The target is a MerR family transcriptional regulator: MQIGELSRACGLSCEALRFYERKGLIQARRGENGYRHYAPGTEQLVRYIRAAQQLGFTLAEIGHELPLLWQAPDASQAVRQVLARKLQDLDARIQAMKALREELSRQLGLACPLGSMY

The starting design is a 71-residue minibinder: SEKVERVREKVREAFQSVKEEVKSGKFSFIELGLFFIMQYDRFKYEGEVDADEVIEIVFEEFQKFKKELEQ

Predicted starting complex, target first:
Amino acid sequence: MQIGELSRACGLSCEALRFYERKGLIQARRGENGYRHYAPGTEQLVRYIRAAQQLGFTLAEIGHELPLLWQAPDASQAVRQVLARKLQDLDARIQAMKALREELSRQLGLACPLGSMY
Amino acid sequence: SEKVERVREKVREAFQSVKEEVKSGKFSFIELGLFFIMQYDRFKYEGEVDADEVIEIVFEEFQKFKKELEQ
């Protein structure tokens, strides 16, 4: 399929798809006329890459760090380890955000945001 | 080719290794998506088969795997 077809199928701009290609996450082959062609499986790959990004995985994690974990003797355990580390990172960020919120609330003198003026 | 068939067999084996966990619901749709990406990245970086062929192999074996789960 051409990039326009892939763009419509995935709901991503052609620019976003070219960015994925520049990052090595997807591969195109040039046809006889110089047009980019993507294998049909590329649509499924893009959908999964987007899902991983929505969970907070960076493109570097998706394209470079995941292959380093491939050496695990149990593929299911390898995937769980990746998710467990992402969860720990998210938990740490949530705690930091909570601390910042509490400090800001104290500085503003807010007792209850819903019931307080200002 | 022999390299293509070797990669295909390894991809098939990888999906089979998680089959019972997928059937039991212990392997989520998110985990399956990460697993799909890992198979593509693994064989792309090995370089024995071109990346555009690797994604076709992974996708074809994934489709067969999904069909087996529905039976």

The binder's second helix lies along a largely hydrophobic target surface that includes Leu45, Tyr48, Ile62, Trp70 and Val79. Its first helix touches target Ser76, and its third reaches target Gln27, Arg29 and Gln44. All structures and binding outcomes here are computed predictions, not measurements. Each variant is built on the best design so far, the incumbent, and compared with it.

What does F27D/F36Y do? Binder loop residue Phe27 touches target Ser76, while second-helix Phe36 rests against target Gln44, Leu45 and Tyr48.

Result: The variant ranks worse and has no reliable pose. Both changes add polarity, which may weaken packing.

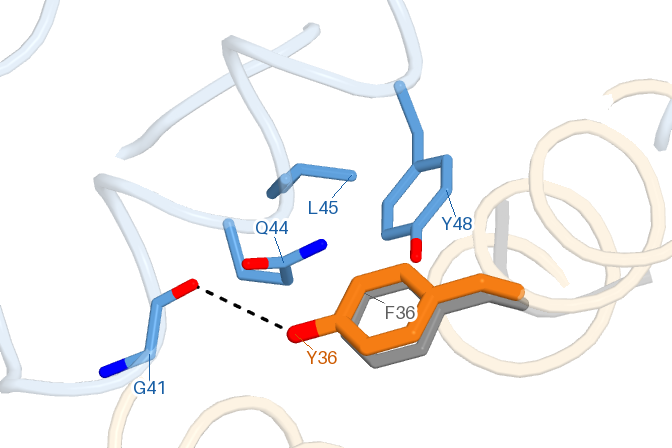
F36Y near target Gln44, Leu45 and Tyr48, with the old side chain gray, the new one orange and target residues blue. Only one of the repeated predictions is pictured each time, with dashes for its possible hydrogen bonds; the description keeps to bonds found in a majority of the models.

How does I30V/F62L fare? Second-helix Ile30 contacts target Leu55, and third-helix Phe62 contacts target Gln44 and Tyr48.

Result: It ranks far worse, and its placement is uncertain. The smaller side chains may leave gaps.

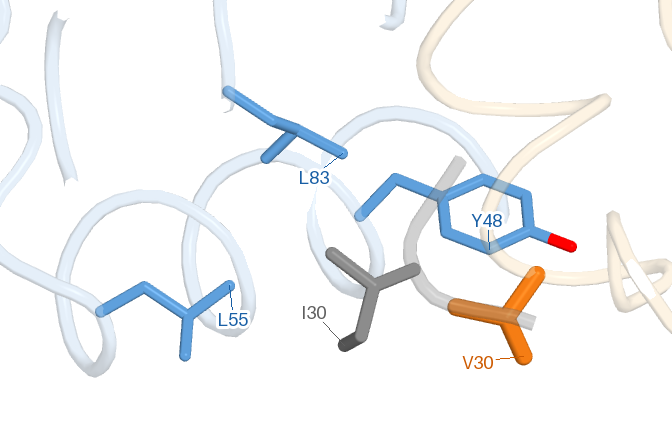
I30V overlaid on the incumbent's pose, near target Tyr48, Leu55 and Leu83.

What follows from F36V/D52L? Binder Phe36 meets target Gln44, Leu45 and Tyr48, and third-helix Asp52 forms a salt bridge with target Arg29.

Result: The pair is predicted to impair binding greatly. No dependable pose emerges, and lost aromatic packing or lost charge pairing could be responsible.

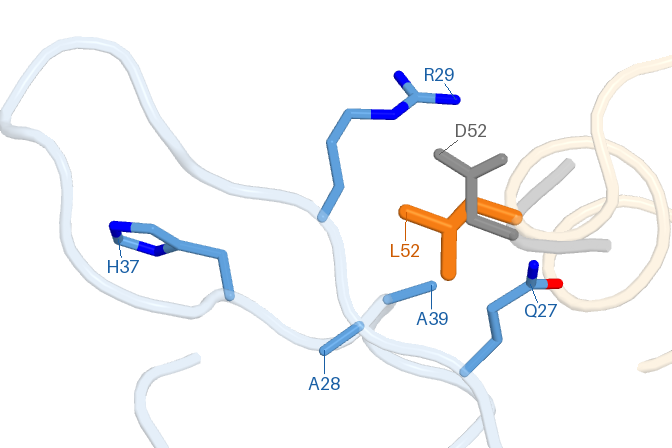
D52L near target Gln27, Arg29 and Ala39.

Where does L34W/E56M rank? Binder Leu34 sits among target Phe57, Val79 and Leu83. Binder Glu56 touches target Ala39 and Pro40 and hydrogen-bonds to the Gly41 backbone.

Result: It ranks far worse, without a trustworthy pose. Tryptophan may overfill the leucine's space, and methionine cannot match glutamate's hydrogen bonding.

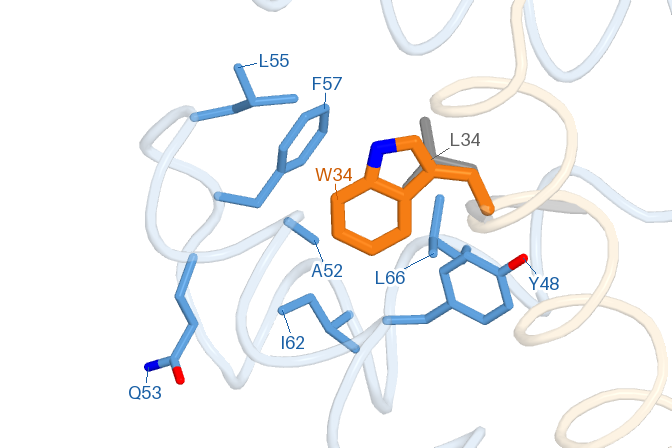
L34W superimposed on the incumbent's pose, near target Leu55, Phe57 and Ile62.

What about V18A/F35W? First-helix Val18 touches target Ser76, and second-helix Phe35 touches target Ala75.

Result: Predicted binding is impaired, and the new contacts are uncertain. Shrinking one side chain while enlarging the other may upset the local fit.

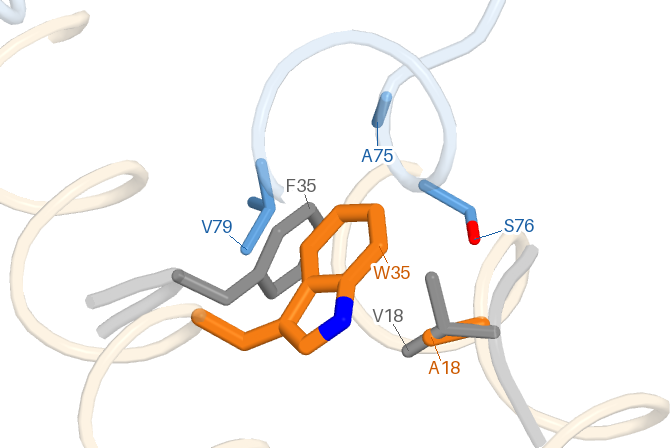
V18A/F35W overlaid on the incumbent's pose, near target Ala75, Ser76 and Val79.

How does G33S/F36A compare? Binder Gly33 grazes target Tyr48, while binder Phe36 lies against that ring and target Gln44 and Leu45.

Result: The variant ranks far worse and cannot be placed confidently. Replacing Phe36 with tyrosine, valine or alanine accompanies a loss each time, suggesting that phenylalanine matters, although no variant isolates it.

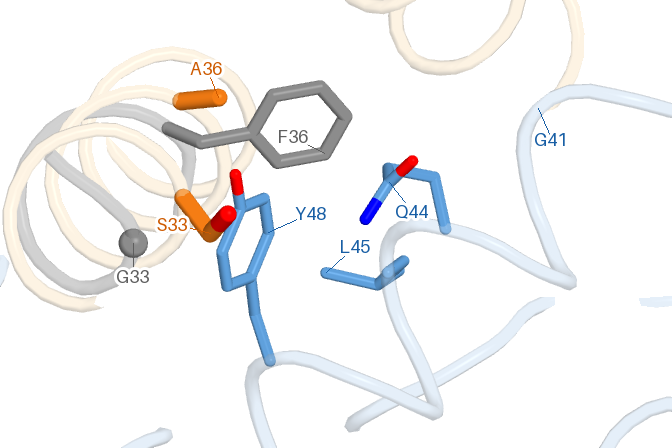
G33S/F36A on the incumbent's pose, near target Gln44, Leu45 and Tyr48.

What happens with K44L/F59W? Binder Lys44 hydrogen-bonds to the backbone of target Gly24, and third-helix Phe59 contacts target Gly41 and Gln44.

Result: Predicted binding suffers greatly, leaving no reliable pose. Leucine's side chain cannot donate that bond, and tryptophan may be too bulky against the target backbone.

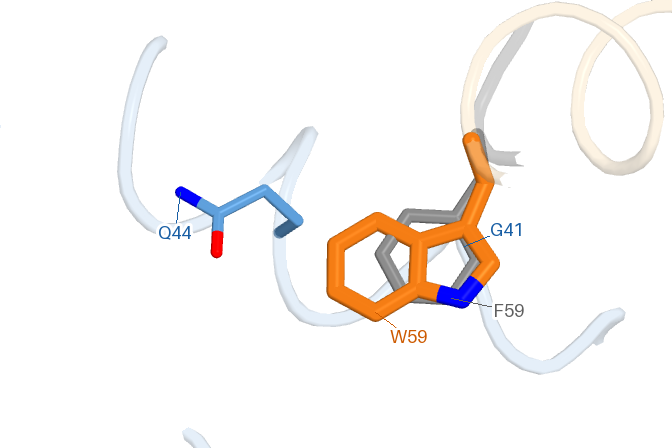
F59W beside target Gly41 and Gln44.

What is the effect of G33V/R42W? In the binder's second helix, Gly33 just brushes target Tyr48 and Arg42 lies against target Trp70.

Result: This pair ranks far worse, with its contacts unresolved. Branched valine may crowd Tyr48, or the loss of arginine's charge beside an aromatic ring may matter.

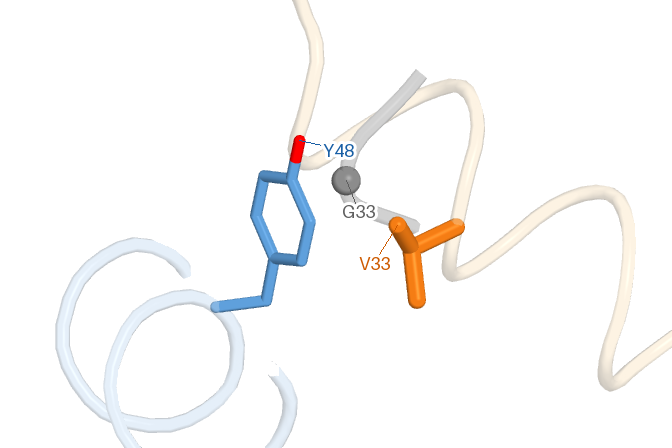
G33V overlaid on the incumbent's pose, beside target Tyr48.

How does F29P/F62Y fare? Both binder phenylalanines touch target Tyr48, and Phe62 also meets target Gln44.

Result: It ranks better and becomes the incumbent. Tyr62 keeps both contacts and adds a hydrogen bond to Tyr48, while Pro29 makes no consistent contact. Binder Phe59 gains target Pro40, but binder Ile37 loses target Ile62 and binder Glu56 loses target Pro40 and Gly41. The new hydroxyl plausibly helps, though proline, often comfortable at the start of a helix, may also contribute.

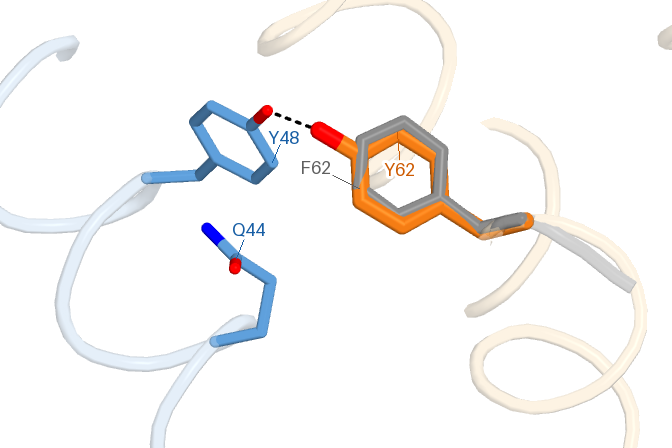
F62Y beside target Gln44 and Tyr48.

What does V18I/A51S do? Binder Val18 touches target Ser76, and third-helix Ala51 touches target Gln27.

Result: The changes are predicted to improve binding, and both are carried forward. Ile18 still meets Ser76, Ser51 adds a hydrogen bond to Gln27, and binder Ile37 regains target Ile62, although binder Glu56 loses target Ala39. A small hydroxyl seems suited to the glutamine amide, but either change could supply the gain.

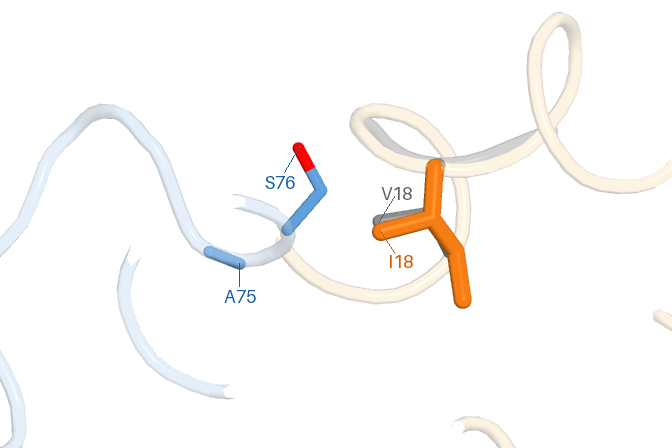
V18I near target Ala75 and Ser76.

Where does I18F/G33Y rank? Binder Ile18 contacts target Ser76, and binder Gly33 scarcely reaches target Tyr48.

Result: It ranks far worse, with no dependable pose. Serine, valine and tyrosine at binder position 33 all accompany large losses, so room there may be scarce, though each comes with another change.

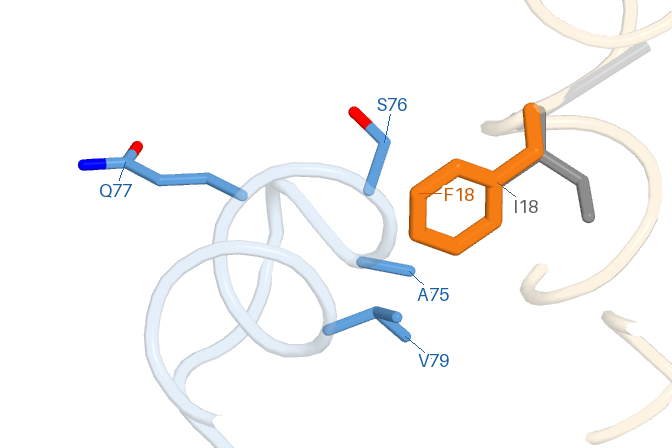
I18F superimposed on the incumbent's pose, near target Ala75, Ser76 and Val79.

What follows from A14Y/Y62M? First-helix Ala14 skims target Trp70 and Ala75. Binder Tyr62 contacts target Gln44 and hydrogen-bonds to target Tyr48.

Result: A large loss of binding is predicted, and the placement is uncertain. Methionine gives up both ring and hydroxyl, while tyrosine may not fit the alanine's space.

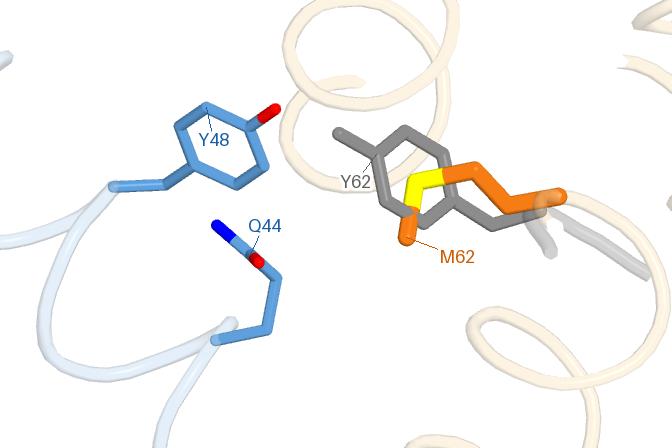
Y62M on the incumbent's pose, beside target Gln44 and Tyr48.

What does E31Y do alone? Second-helix Glu31 touches target Val79 and Leu83 and forms a salt bridge with target Arg80.

Result: This single change ranks far worse and yields no reliable pose. Losing the charge pair is a likely cause, although the ring's bulk could also interfere.

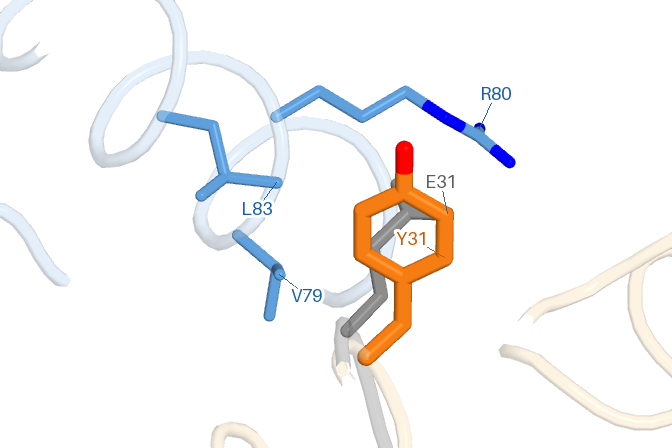
E31Y overlaid on the incumbent's pose, near target Val79, Arg80 and Leu83.

How does F27M/Y45A compare? Binder Phe27 now touches target Ser76 and Val79, and second-helix Tyr45 hydrogen-bonds to the backbone of target Gly63.

Result: The variant ranks worse. Met27 keeps both contacts, but Ala45 has no steady partner. Binder Ile37 trades target Ile62 for Leu66, among other shifts. Removing the tyrosine seems the likelier cause.

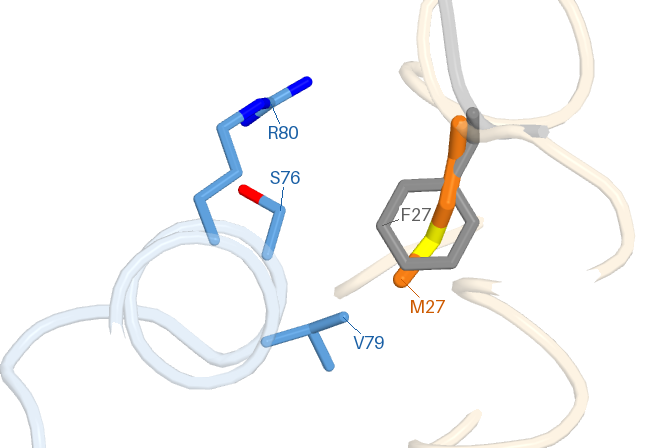
F27M near target Ser76, Val79 and Arg80.

What happens with D41F? Second-helix Asp41 rests against target Pro67.

Result: Predicted binding improves, making this the incumbent. Phe41 keeps Pro67 and adds target Leu25, Ile62 and Gly63. Binder Met38 gains target Leu69, while binder Ile18 loses target Ser76 and binder Phe27 and Phe35 lose target Val79. The ring probably fills a nonpolar patch poorly served by a short, charged side chain.

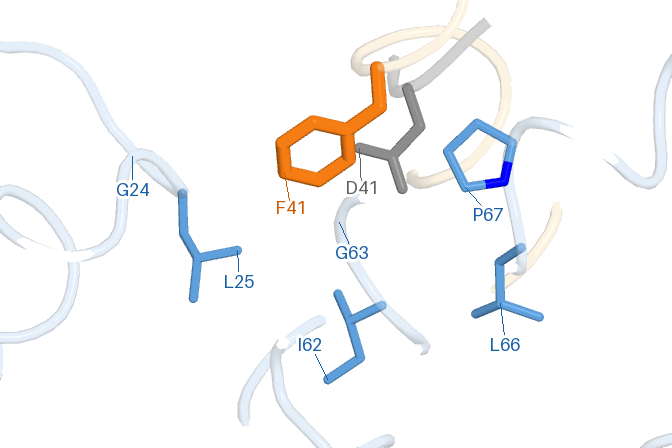
D41F among target Leu25, Ile62, Gly63 and Pro67.

What about F41L/D50P? Binder Phe41 contacts target Leu25, Ile62, Gly63 and Pro67, whereas binder loop residue Asp50 has no consistent target contact.

Result: It ranks worse. Leu41 holds Gly63 and Pro67 but misses Leu25 and Ile62, and Pro50 gains no steady contact. Binder Tyr45 loses a hydrogen bond to target His64, while binder Lys44 gains one to the target Gly24 backbone. Leucine appears too short to span the patch, though proline may also alter the loop.

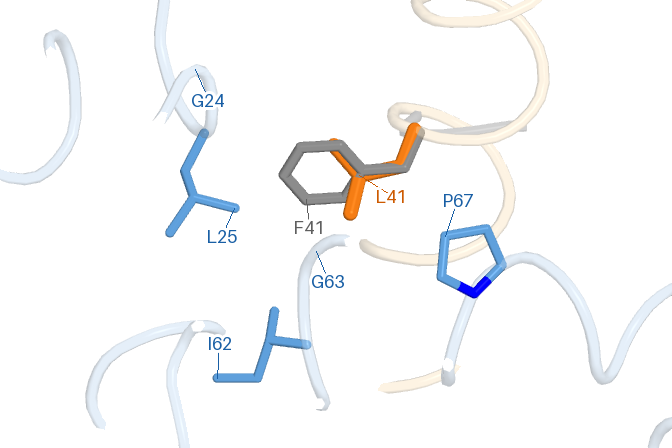
F41L near target Leu25, Ile62, Gly63 and Pro67.

The best design carries V18I/F29P/D41F/A51S/F62Y, ranks far better than the start and has a confidently predicted interface: SEKVERVREKVREAFQSIKEEVKSGKFSPIELGLFFIMQYFRFKYEGEVDSDEVIEIVFEEYQKFKKELEQ

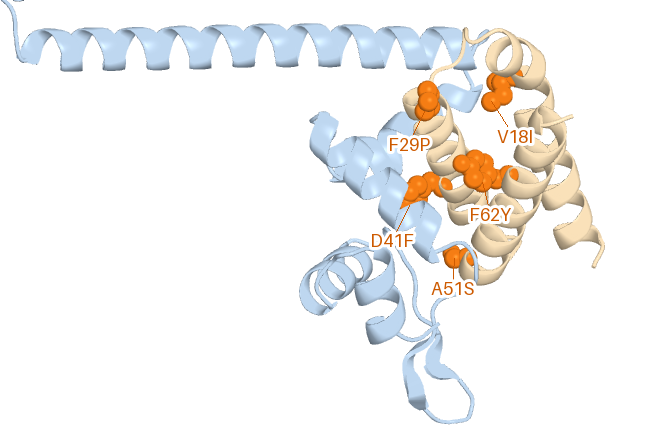
The final complex, with the target pale blue, the binder pale orange and side chains that differ from the start as orange spheres.

The predictions favor a binder whose second helix presents a hydrophobic face of Ile30, Leu34, Phe36, Ile37 and Met38, extended by Phe41 toward target Leu25 and Ile62. Polar partners border that face: binder Glu31 and Asp52 pair with target Arg80 and Arg29, binder Tyr45 hydrogen-bonds to target Gly63 and His64, binder Tyr62 does so with target Tyr48, and the binder's small Ser51 sits against target Gln27. The evidence is clearest for Glu31 and Phe41, whose positions are each tested alone. Paired changes suggest, less firmly, avoiding anything larger than glycine at binder position 33, extra bulk at 34 or 59, and the loss of aromatic rings at 36, 45 or 62.